Side-chain changes in a minibinder against a Brevundimonas DUF6508 protein

The target was a DUF6508 domain-containing protein from Brevundimonas.

Target sequence: MLTTLSKLANQLDATPDEIFVVWERTGTGFTYAKYAPVFHAWERALGAIGLGGPSDVYDRMLKGEPVPNPSLETIAIADQATLLGYATYIVRSERFSEGHIASCHGKGYLAAIVRRLAQLDNA

Starting minibinder: MSKFLRKLKKQAKKLEKMAEESEELDELILLGFQHILNTIHDAFPENPEIIKQYNDIKAEMKKHPEKYKKTIKRLVKFIDENEGIFDAYEDEEN

Folding the sequences together gives this model.
Amino acid sequence: MLTTLSKLANQLDATPDEIFVVWERTGTGFTYAKYAPVFHAWERALGAIGLGGPSDVYDRMLKGEPVPNPSLETIAIADQATLLGYATYIVRSERFSEGHIASCHGKGYLAAIVRRLAQLDNA
Amino acid sequence: MSKFLRKLKKQAKKLEKMAEESEELDELILLGFQHILNTIHDAFPENPEIIKQYNDIKAEMKKHPEKYKKTIKRLVKFIDENEGIFDAYEDEEN
């Protein structure tokens, strides 16, 4: 009954925020986010179904289509293309705003995305 | 200055610098632009005056992406003009 994606969603929900991200300091005093292995598993699972494939995020964002602002409500009803757009936005926005992935984890977005993908796979 | 307003101004300054240094609208600039709009929306999801203003700025970027530097300056100005509202945003626990 549970899919690999559903098990991943449960693992994300079971990961407290203070475990999910650790802020580490380099020898030069620069601080960066180090994400837990469960995030990298999430990233790999989405990569297998299209995350990081086509570089059309720029075009979608310019058209105002499905990327711009994920929420639990929009994730719950999204199709696969929209979910991958949300995931791409979440991951790539880290380059602009370090810690954004952790914020989305705290909001439940990472788990919700893979739960919705699991639903669509079973349809 | 609140933590929210300080963060917002830092991000806006970063975005403006990126736009000034670029020869064209690229993915990272557009991501930063959208991120700032989302941050404002998440903080004020039911403020009709704020929603209208950032939606107008978003529409300008979509309609005229070749004018992105001007649109980003408009975003910075919008943040500056509404500092009182953004400064009043209550960060409940820290």

All structures and binding outcomes here were computed, and none was tested by experiment.

The Lys14Trp/Leu25Phe/Lys62Leu mutant was set against the starting design, its parent, and its predicted binding was far inferior. Binder Lys14, on helix 1, had lain against target Phe96 and hydrogen-bonded to its backbone, while the other two residues only grazed the target. The mutant could not be placed reliably, perhaps because a rigid indole could not stand in for the flexible lysine.

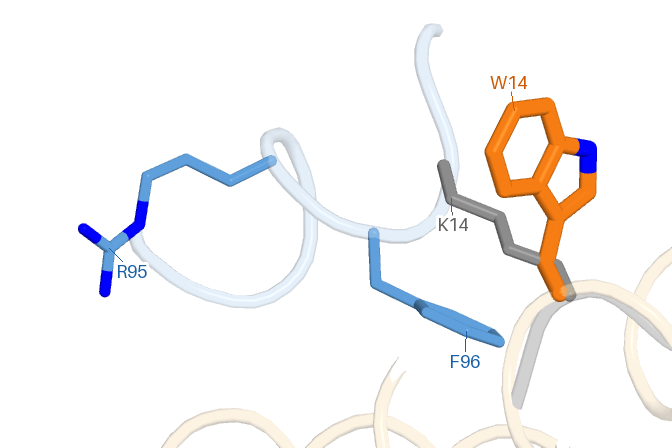
Lys14Trp laid onto the parent's pose near target Arg95 and Phe96, with the old side chain gray, the new one orange and target residues blue. Here and below, any dashes link polar atoms that lie close in one sampled model; a bond that most other predictions lack is treated as absent in the text.

The Leu30Trp/Asn38Val/Pro65Trp changes sharply reduced predicted affinity. On binder helix 2, Leu30 had touched target Tyr58 and Met61, and Asn38 had hydrogen-bonded to target Asn69, Tyr89 and the Pro68 backbone. The binder's loop residue Pro65 had rested on target Leu62. No credible complex emerged. Valine cannot make those side-chain bonds, though either tryptophan might also have crowded the interface.

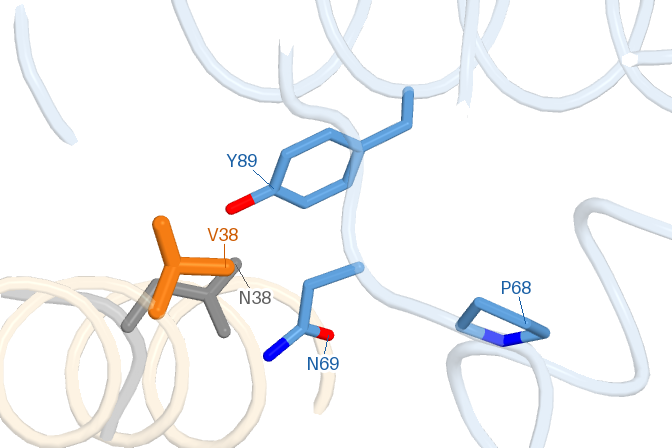
Asn38Val with target Pro68, Asn69 and Tyr89.

Following Lys14Trp/Gln34Trp/His35Thr, the binder was predicted to bind more weakly. Its His35, on helix 2, had sat among target Phe96, Ser97 and His100, hydrogen-bonding to the serine, while its Gln34 made only glancing contact. Threonine was probably too short to replace the ring, but the lysine was also gone and the mutant's position was uncertain.

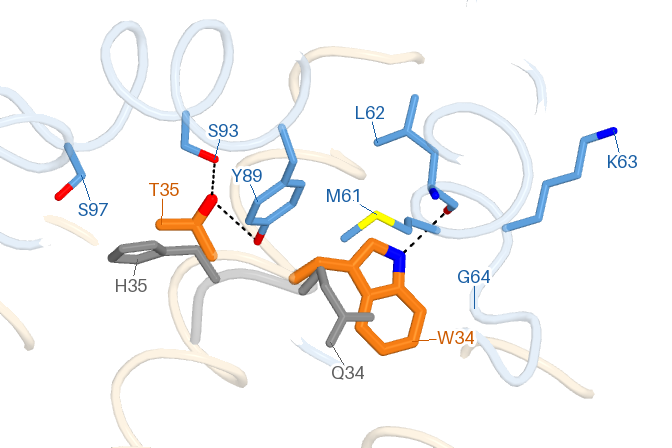
His35Thr and Gln34Trp with target Met61, Tyr89 and Ser97.

With Leu15Gln/Leu31Lys/Lys62Glu present, the binder's modelled hold loosened greatly. Its Leu15 had leaned on target Phe96, and its Leu31, on helix 2, on target Tyr89 and Arg92. Polar or charged groups are costly to strip of water, a plausible explanation, although there was no dependable structure to check it against.

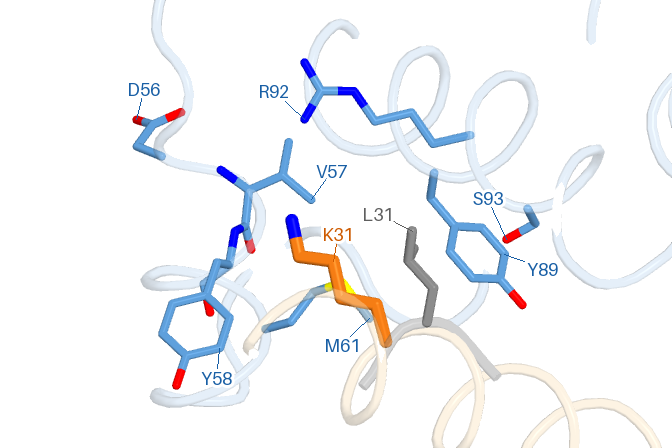
Leu31Lys laid onto the parent's pose near target Tyr58, Tyr89 and Arg92.

For Gln11Asp/Lys58Gln/Lys62Val, predicted affinity went up. On binder helix 1, Asp11 kept the glutamine's contact with target Phe96 and its hydrogen bond to Ser97. On helix 3, Gln58 settled against target Val67, where lysine had found no steady partner, and Val62 remained marginal. Binder Asn38 lost its bond to target Asn69. The added packing or the removal of positive charge may have helped, and this mutant became the parent.

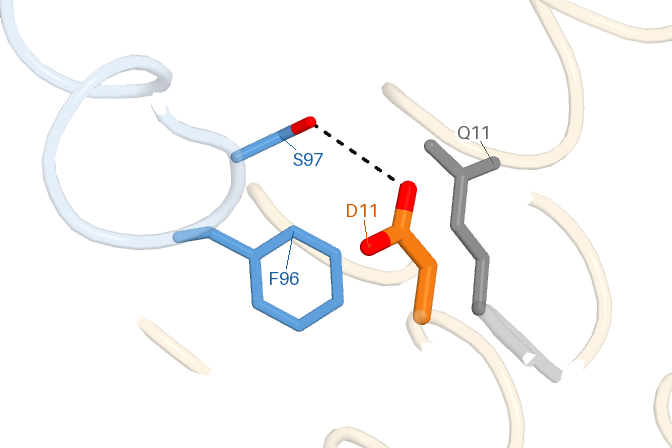
Gln11Asp with target Phe96 and Ser97.

The affinity computed for Leu28Lys/Gly32Leu/His35Asn fell far below the parent's. Binder Leu28 and Gly32 had only brushed the surface around target Phe96, whereas His35 had engaged it closely. No binding mode was well defined. Losing the histidine ring could account for that, as could adding bulk where glycine had left room.

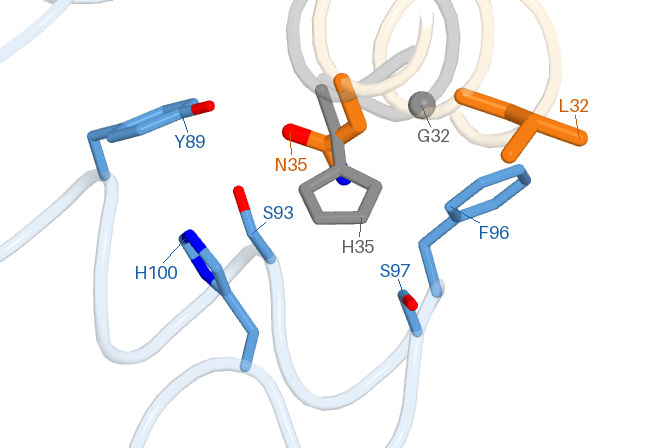
His35Asn and Gly32Leu laid onto the parent's pose near target Phe96, Ser97 and His100.

Compared with the parent, the Leu30Arg/Ile50Leu mutant had far superior predicted binding. Binder Leu30 had contacted target Tyr58 and Met61, but Arg30 lay against target Leu62, and the binder shifted. Its Glu27 gained a hydrogen bond to target Tyr58, and its Leu31 picked up target Tyr58 and Leu62. Among the losses were the bonds from the binder's Leu25 backbone to target Tyr58 and from its Asn38 to target Pro68.

Arginine can offer its aliphatic stem to a leucine while leaving its charge in water, which may have favored the new seating. Binder position 50, on helix 3, made no lasting target contact either way, but an indirect effect could not be excluded. Both changes were carried forward.

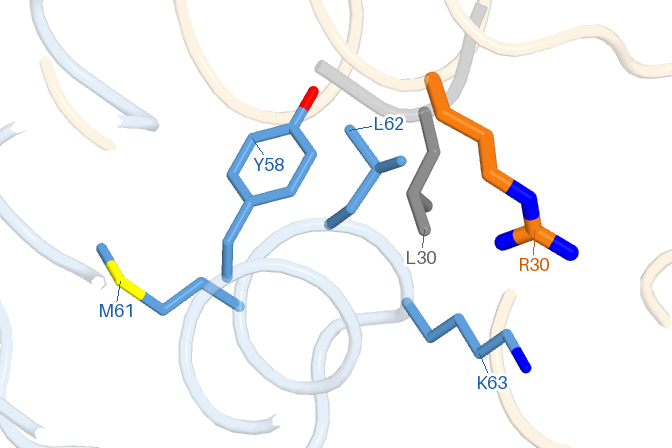
Leu30Arg with target Tyr58, Met61 and Leu62.

The Leu28Lys/Gln34Leu/His35Ala changes greatly lowered expected affinity. In the shifted parent, binder Leu28 lay against target Arg95 and Phe96, and binder Gln34 against target Leu62 and Tyr89. The mutant had no trustworthy placement. Lysine beside the target's arginine could be repelled, and alanine would presumably forfeit most of the histidine's contacts.

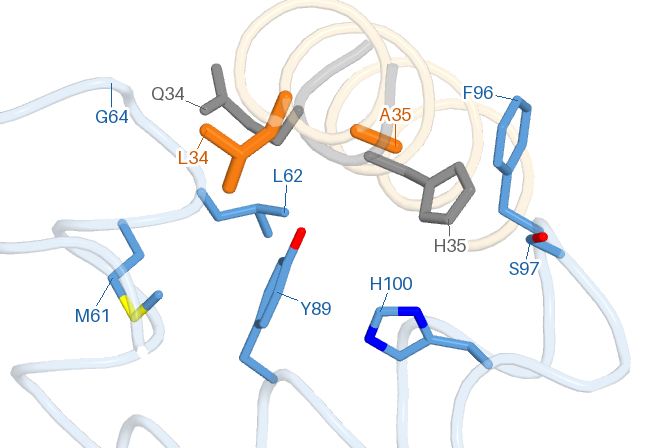
His35Ala and Gln34Leu with target Leu62, Tyr89, Phe96 and Ser97.

After Lys7Glu/Lys14Leu/Gly32Asp, modelled binding was much weaker. Binder Lys7 and Lys14 had hydrogen-bonded to target Ser97 and the Phe96 backbone, respectively, and neither new side chain can donate such a bond. Aspartate would also bring a charge near that phenyl ring. These remained inferences, since the complex was poorly defined.

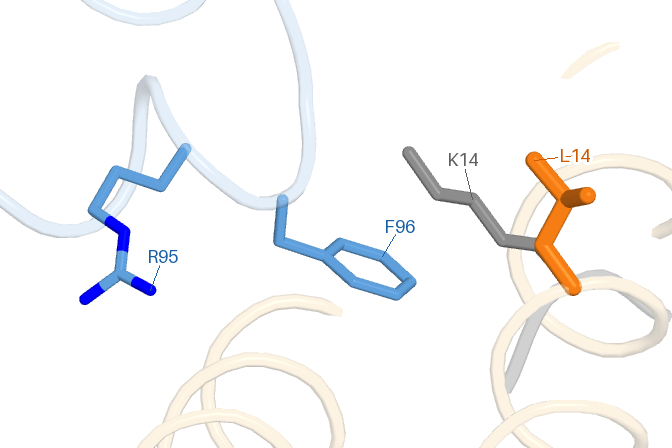
Lys14Leu laid onto the parent's pose near target Arg95 and Phe96.

With Glu27Asp/Gln34Phe/Gln58Arg in place, the predicted hold loosened. Binder Glu27 had formed salt bridges with target Arg92 and Arg95 and a hydrogen bond with Tyr58. Aspartate, apparently too short for these, touched only target Leu62. Binder Phe34 gave up target Tyr89 and lay along Leu62, Lys63 and Gly64, while binder Arg58 lost the glutamine's contact with target Gly64.

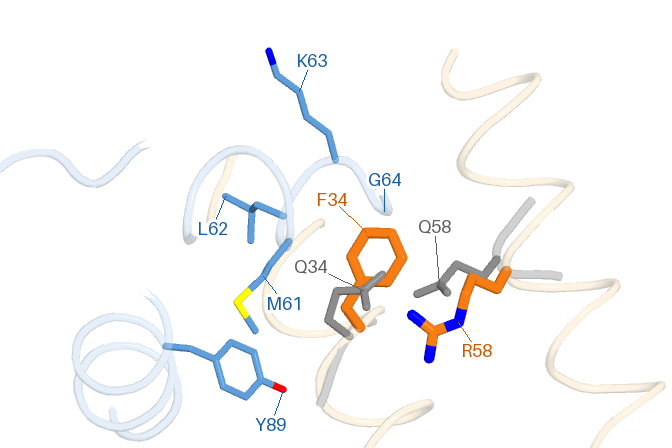
Gln34Phe and Gln58Arg with target Leu62, Lys63, Gly64 and Tyr89.

For Glu23Gly/Lys67Asp, predicted affinity stayed about level. Both positions lay in binder loops and had no persistent target contact before or after. Binder Glu27 added a contact with target Leu62, without evident benefit, and the parent was kept.

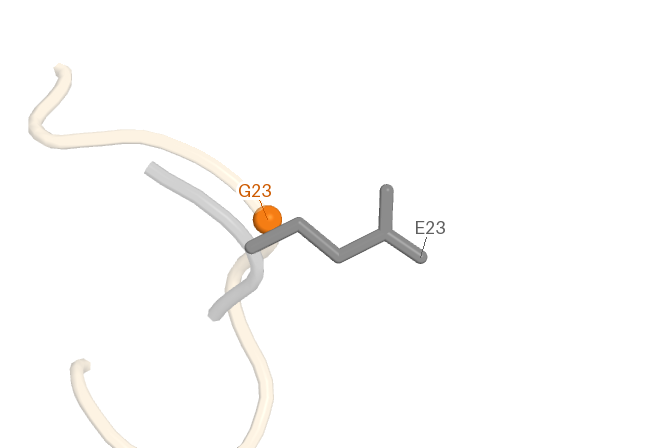
Glu23Gly, with no target residue close enough to be drawn.

The affinity predicted for Leu31Met/Gln34His/Val62Leu trailed the parent's by a wide margin. Binder Leu31 had spanned target Tyr58, Leu62, Tyr89 and Arg92, but methionine reached only Arg92 and Ser93. Binder His34 bonded to the backbone of target Met61, and the new leucine added target Lys63. However, binder positions 34, 35 and 38 all lost hydrogen bonds to target Tyr89, suggesting that new peripheral contacts could not repay a disturbed center.

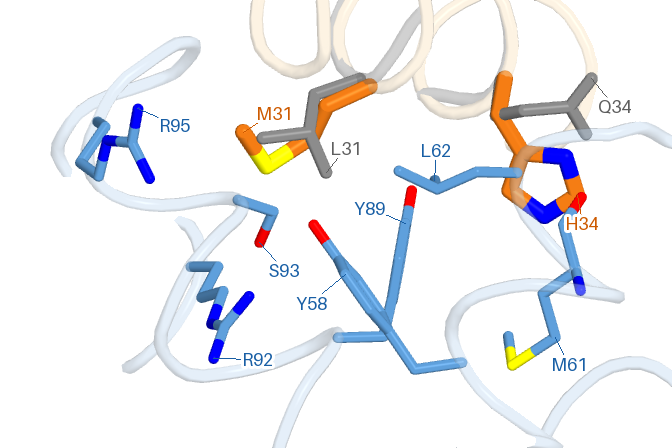
Leu31Met and Gln34His with target Tyr58, Met61, Tyr89, Arg92 and Ser93.

Set against the parent, the Met18Phe/Leu31Phe/Asp42Thr mutant was far inferior in computed binding. Binder Met18 had rested on target Phe96, and binder Asp42 had formed a salt bridge with target Lys107. No convincing arrangement was found, possibly because rigid rings fitted poorly into spaces held by methionine and leucine.

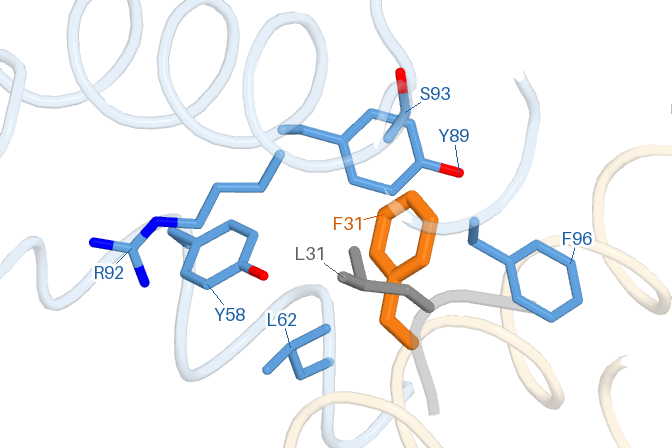
Leu31Phe with target Tyr58, Leu62, Tyr89 and Arg92.

The Ser22Ala/His41Gln/Asp91Glu changes enhanced predicted affinity. Binder loop positions 22 and 91 had no stable target contact in either form, and Gln41, on helix 2, skimmed target Asn69 as histidine had. Binder Glu27 gained contact with target Leu62, but the His35 backbone bond to target Tyr89 and the Asp42 salt bridge disappeared. The contacts did not explain the gain. This mutant became the parent.

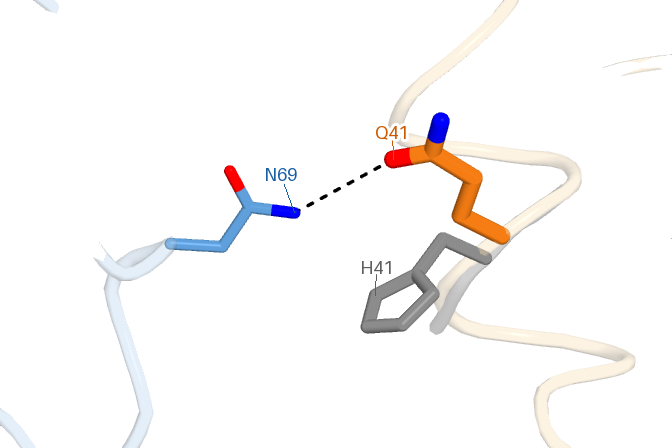
His41Gln with target Asn69.

Following Glu27Pro/Leu31Gln, the binder was expected to bind much more weakly. Its Gln31 kept the leucine's neighbors and even added hydrogen bonds to target Tyr58 and Ser93. Its Pro27, however, merely grazed target Leu62, abandoning the arginines and Tyr58. The lost salt bridges were a likely cause, though burying an amide may also have been costly.

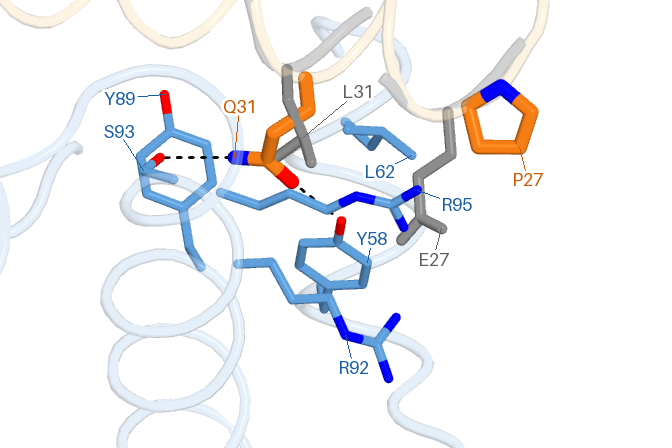
Leu31Gln and Glu27Pro with target Tyr58, Arg92, Ser93 and Arg95.

When Leu15Ile/His35Asn/Gln58Asn was present, the computed hold slackened greatly. Binder Asn35 bonded to target Tyr89 and Ser93, leaving the histidine's site at Phe96, Ser97 and His100. On binder helix 1, Ile15 and Asp11 no longer touched target Phe96, and Lys7 and Lys14 lost their hydrogen bonds. Binder position 58 stayed marginal, so the damage probably centered on the target's phenylalanine.

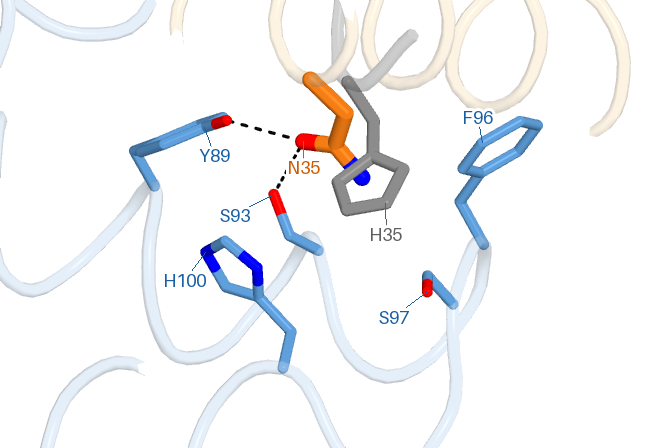
His35Asn with target Tyr89, Ser93, Phe96, Ser97 and His100.

For Leu31Gly/Asp42Gly/Gln58Arg, predicted affinity dropped steeply. Binder Asp42 and Gln58 had hardly met the target in this parent, whereas Leu31 was surrounded by it. The mutant could not be positioned with confidence. Removing the leucine would leave a gap, and two glycines could also have destabilized helix 2.

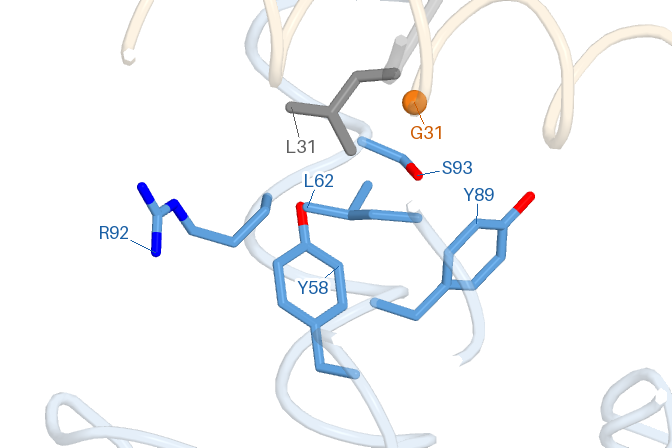
Leu31Gly with target Tyr58, Leu62, Tyr89 and Arg92.

The modelled affinity of Arg30His/His35Ala lagged far behind the parent's. Binder His30 exchanged target Leu62 for Met61, hydrogen-bonding to its backbone, and binder Glu27 also left that leucine. Binder Ala35 lost target Phe96, Ser97 and His100 and only brushed Tyr89. The vacated histidine site seemed the larger loss, although the two changes were not separated.

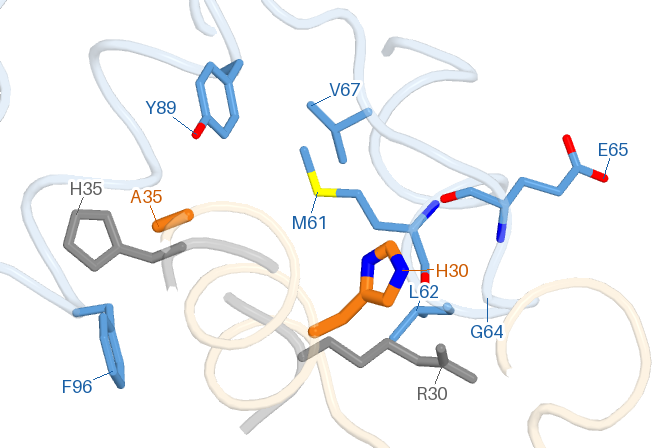
His35Ala and Arg30His with target Met61, Leu62, Tyr89 and Phe96.

The best design overall was Gln11Asp/Ser22Ala/Leu30Arg/His41Gln/Ile50Leu/Lys58Gln/Lys62Val/Asp91Glu. It had a confidently modelled interface and was predicted to bind far better than the start.

Final sequence: MSKFLRKLKKDAKKLEKMAEEAEELDELIRLGFQHILNTIQDAFPENPELIKQYNDIQAEMVKHPEKYKKTIKRLVKFIDENEGIFDAYEEEEN

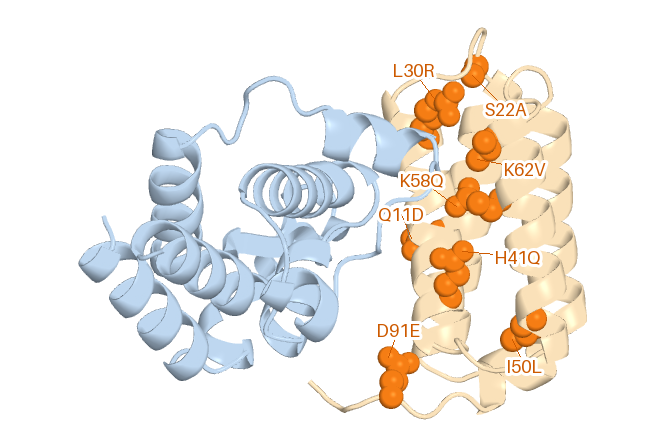
The whole final complex, with the target pale blue, the binder pale orange and side chains that differ from the start as orange spheres.

The predictions favored a binder that surrounded target Phe96, using Asp11, Lys14, Leu15 and Met18 from helix 1 and Leu28, His35 and Ile36 from helix 2. This largely aliphatic packing came with hydrogen bonds from binder Lys14 to the phenylalanine's backbone and from binder Lys7 and His35 to target Ser97.

On the neighboring surface they favored leucine at binder position 31, among target Tyr58, Leu62, Tyr89 and Arg92, and an acid at 27 long enough to reach target Arg92 and Arg95. Binder Arg30 against target Leu62 accompanied the largest predicted gain. The binder's amides Gln34 and Asn38 engaged target Tyr89, and its Val62 met target Gly64, while the salt bridge to target Lys107 appeared dispensable.

Because changes always came in groups, each preference remained an inference. Still, the predictions disfavored every mutant that replaced binder Lys14, Leu15, Glu27, Leu28, Leu31, Gln34 or His35, or put bulk or charge at Gly32. Above all, they argued against trading the central packing and the arginine salt bridges for new hydrogen bonds nearby.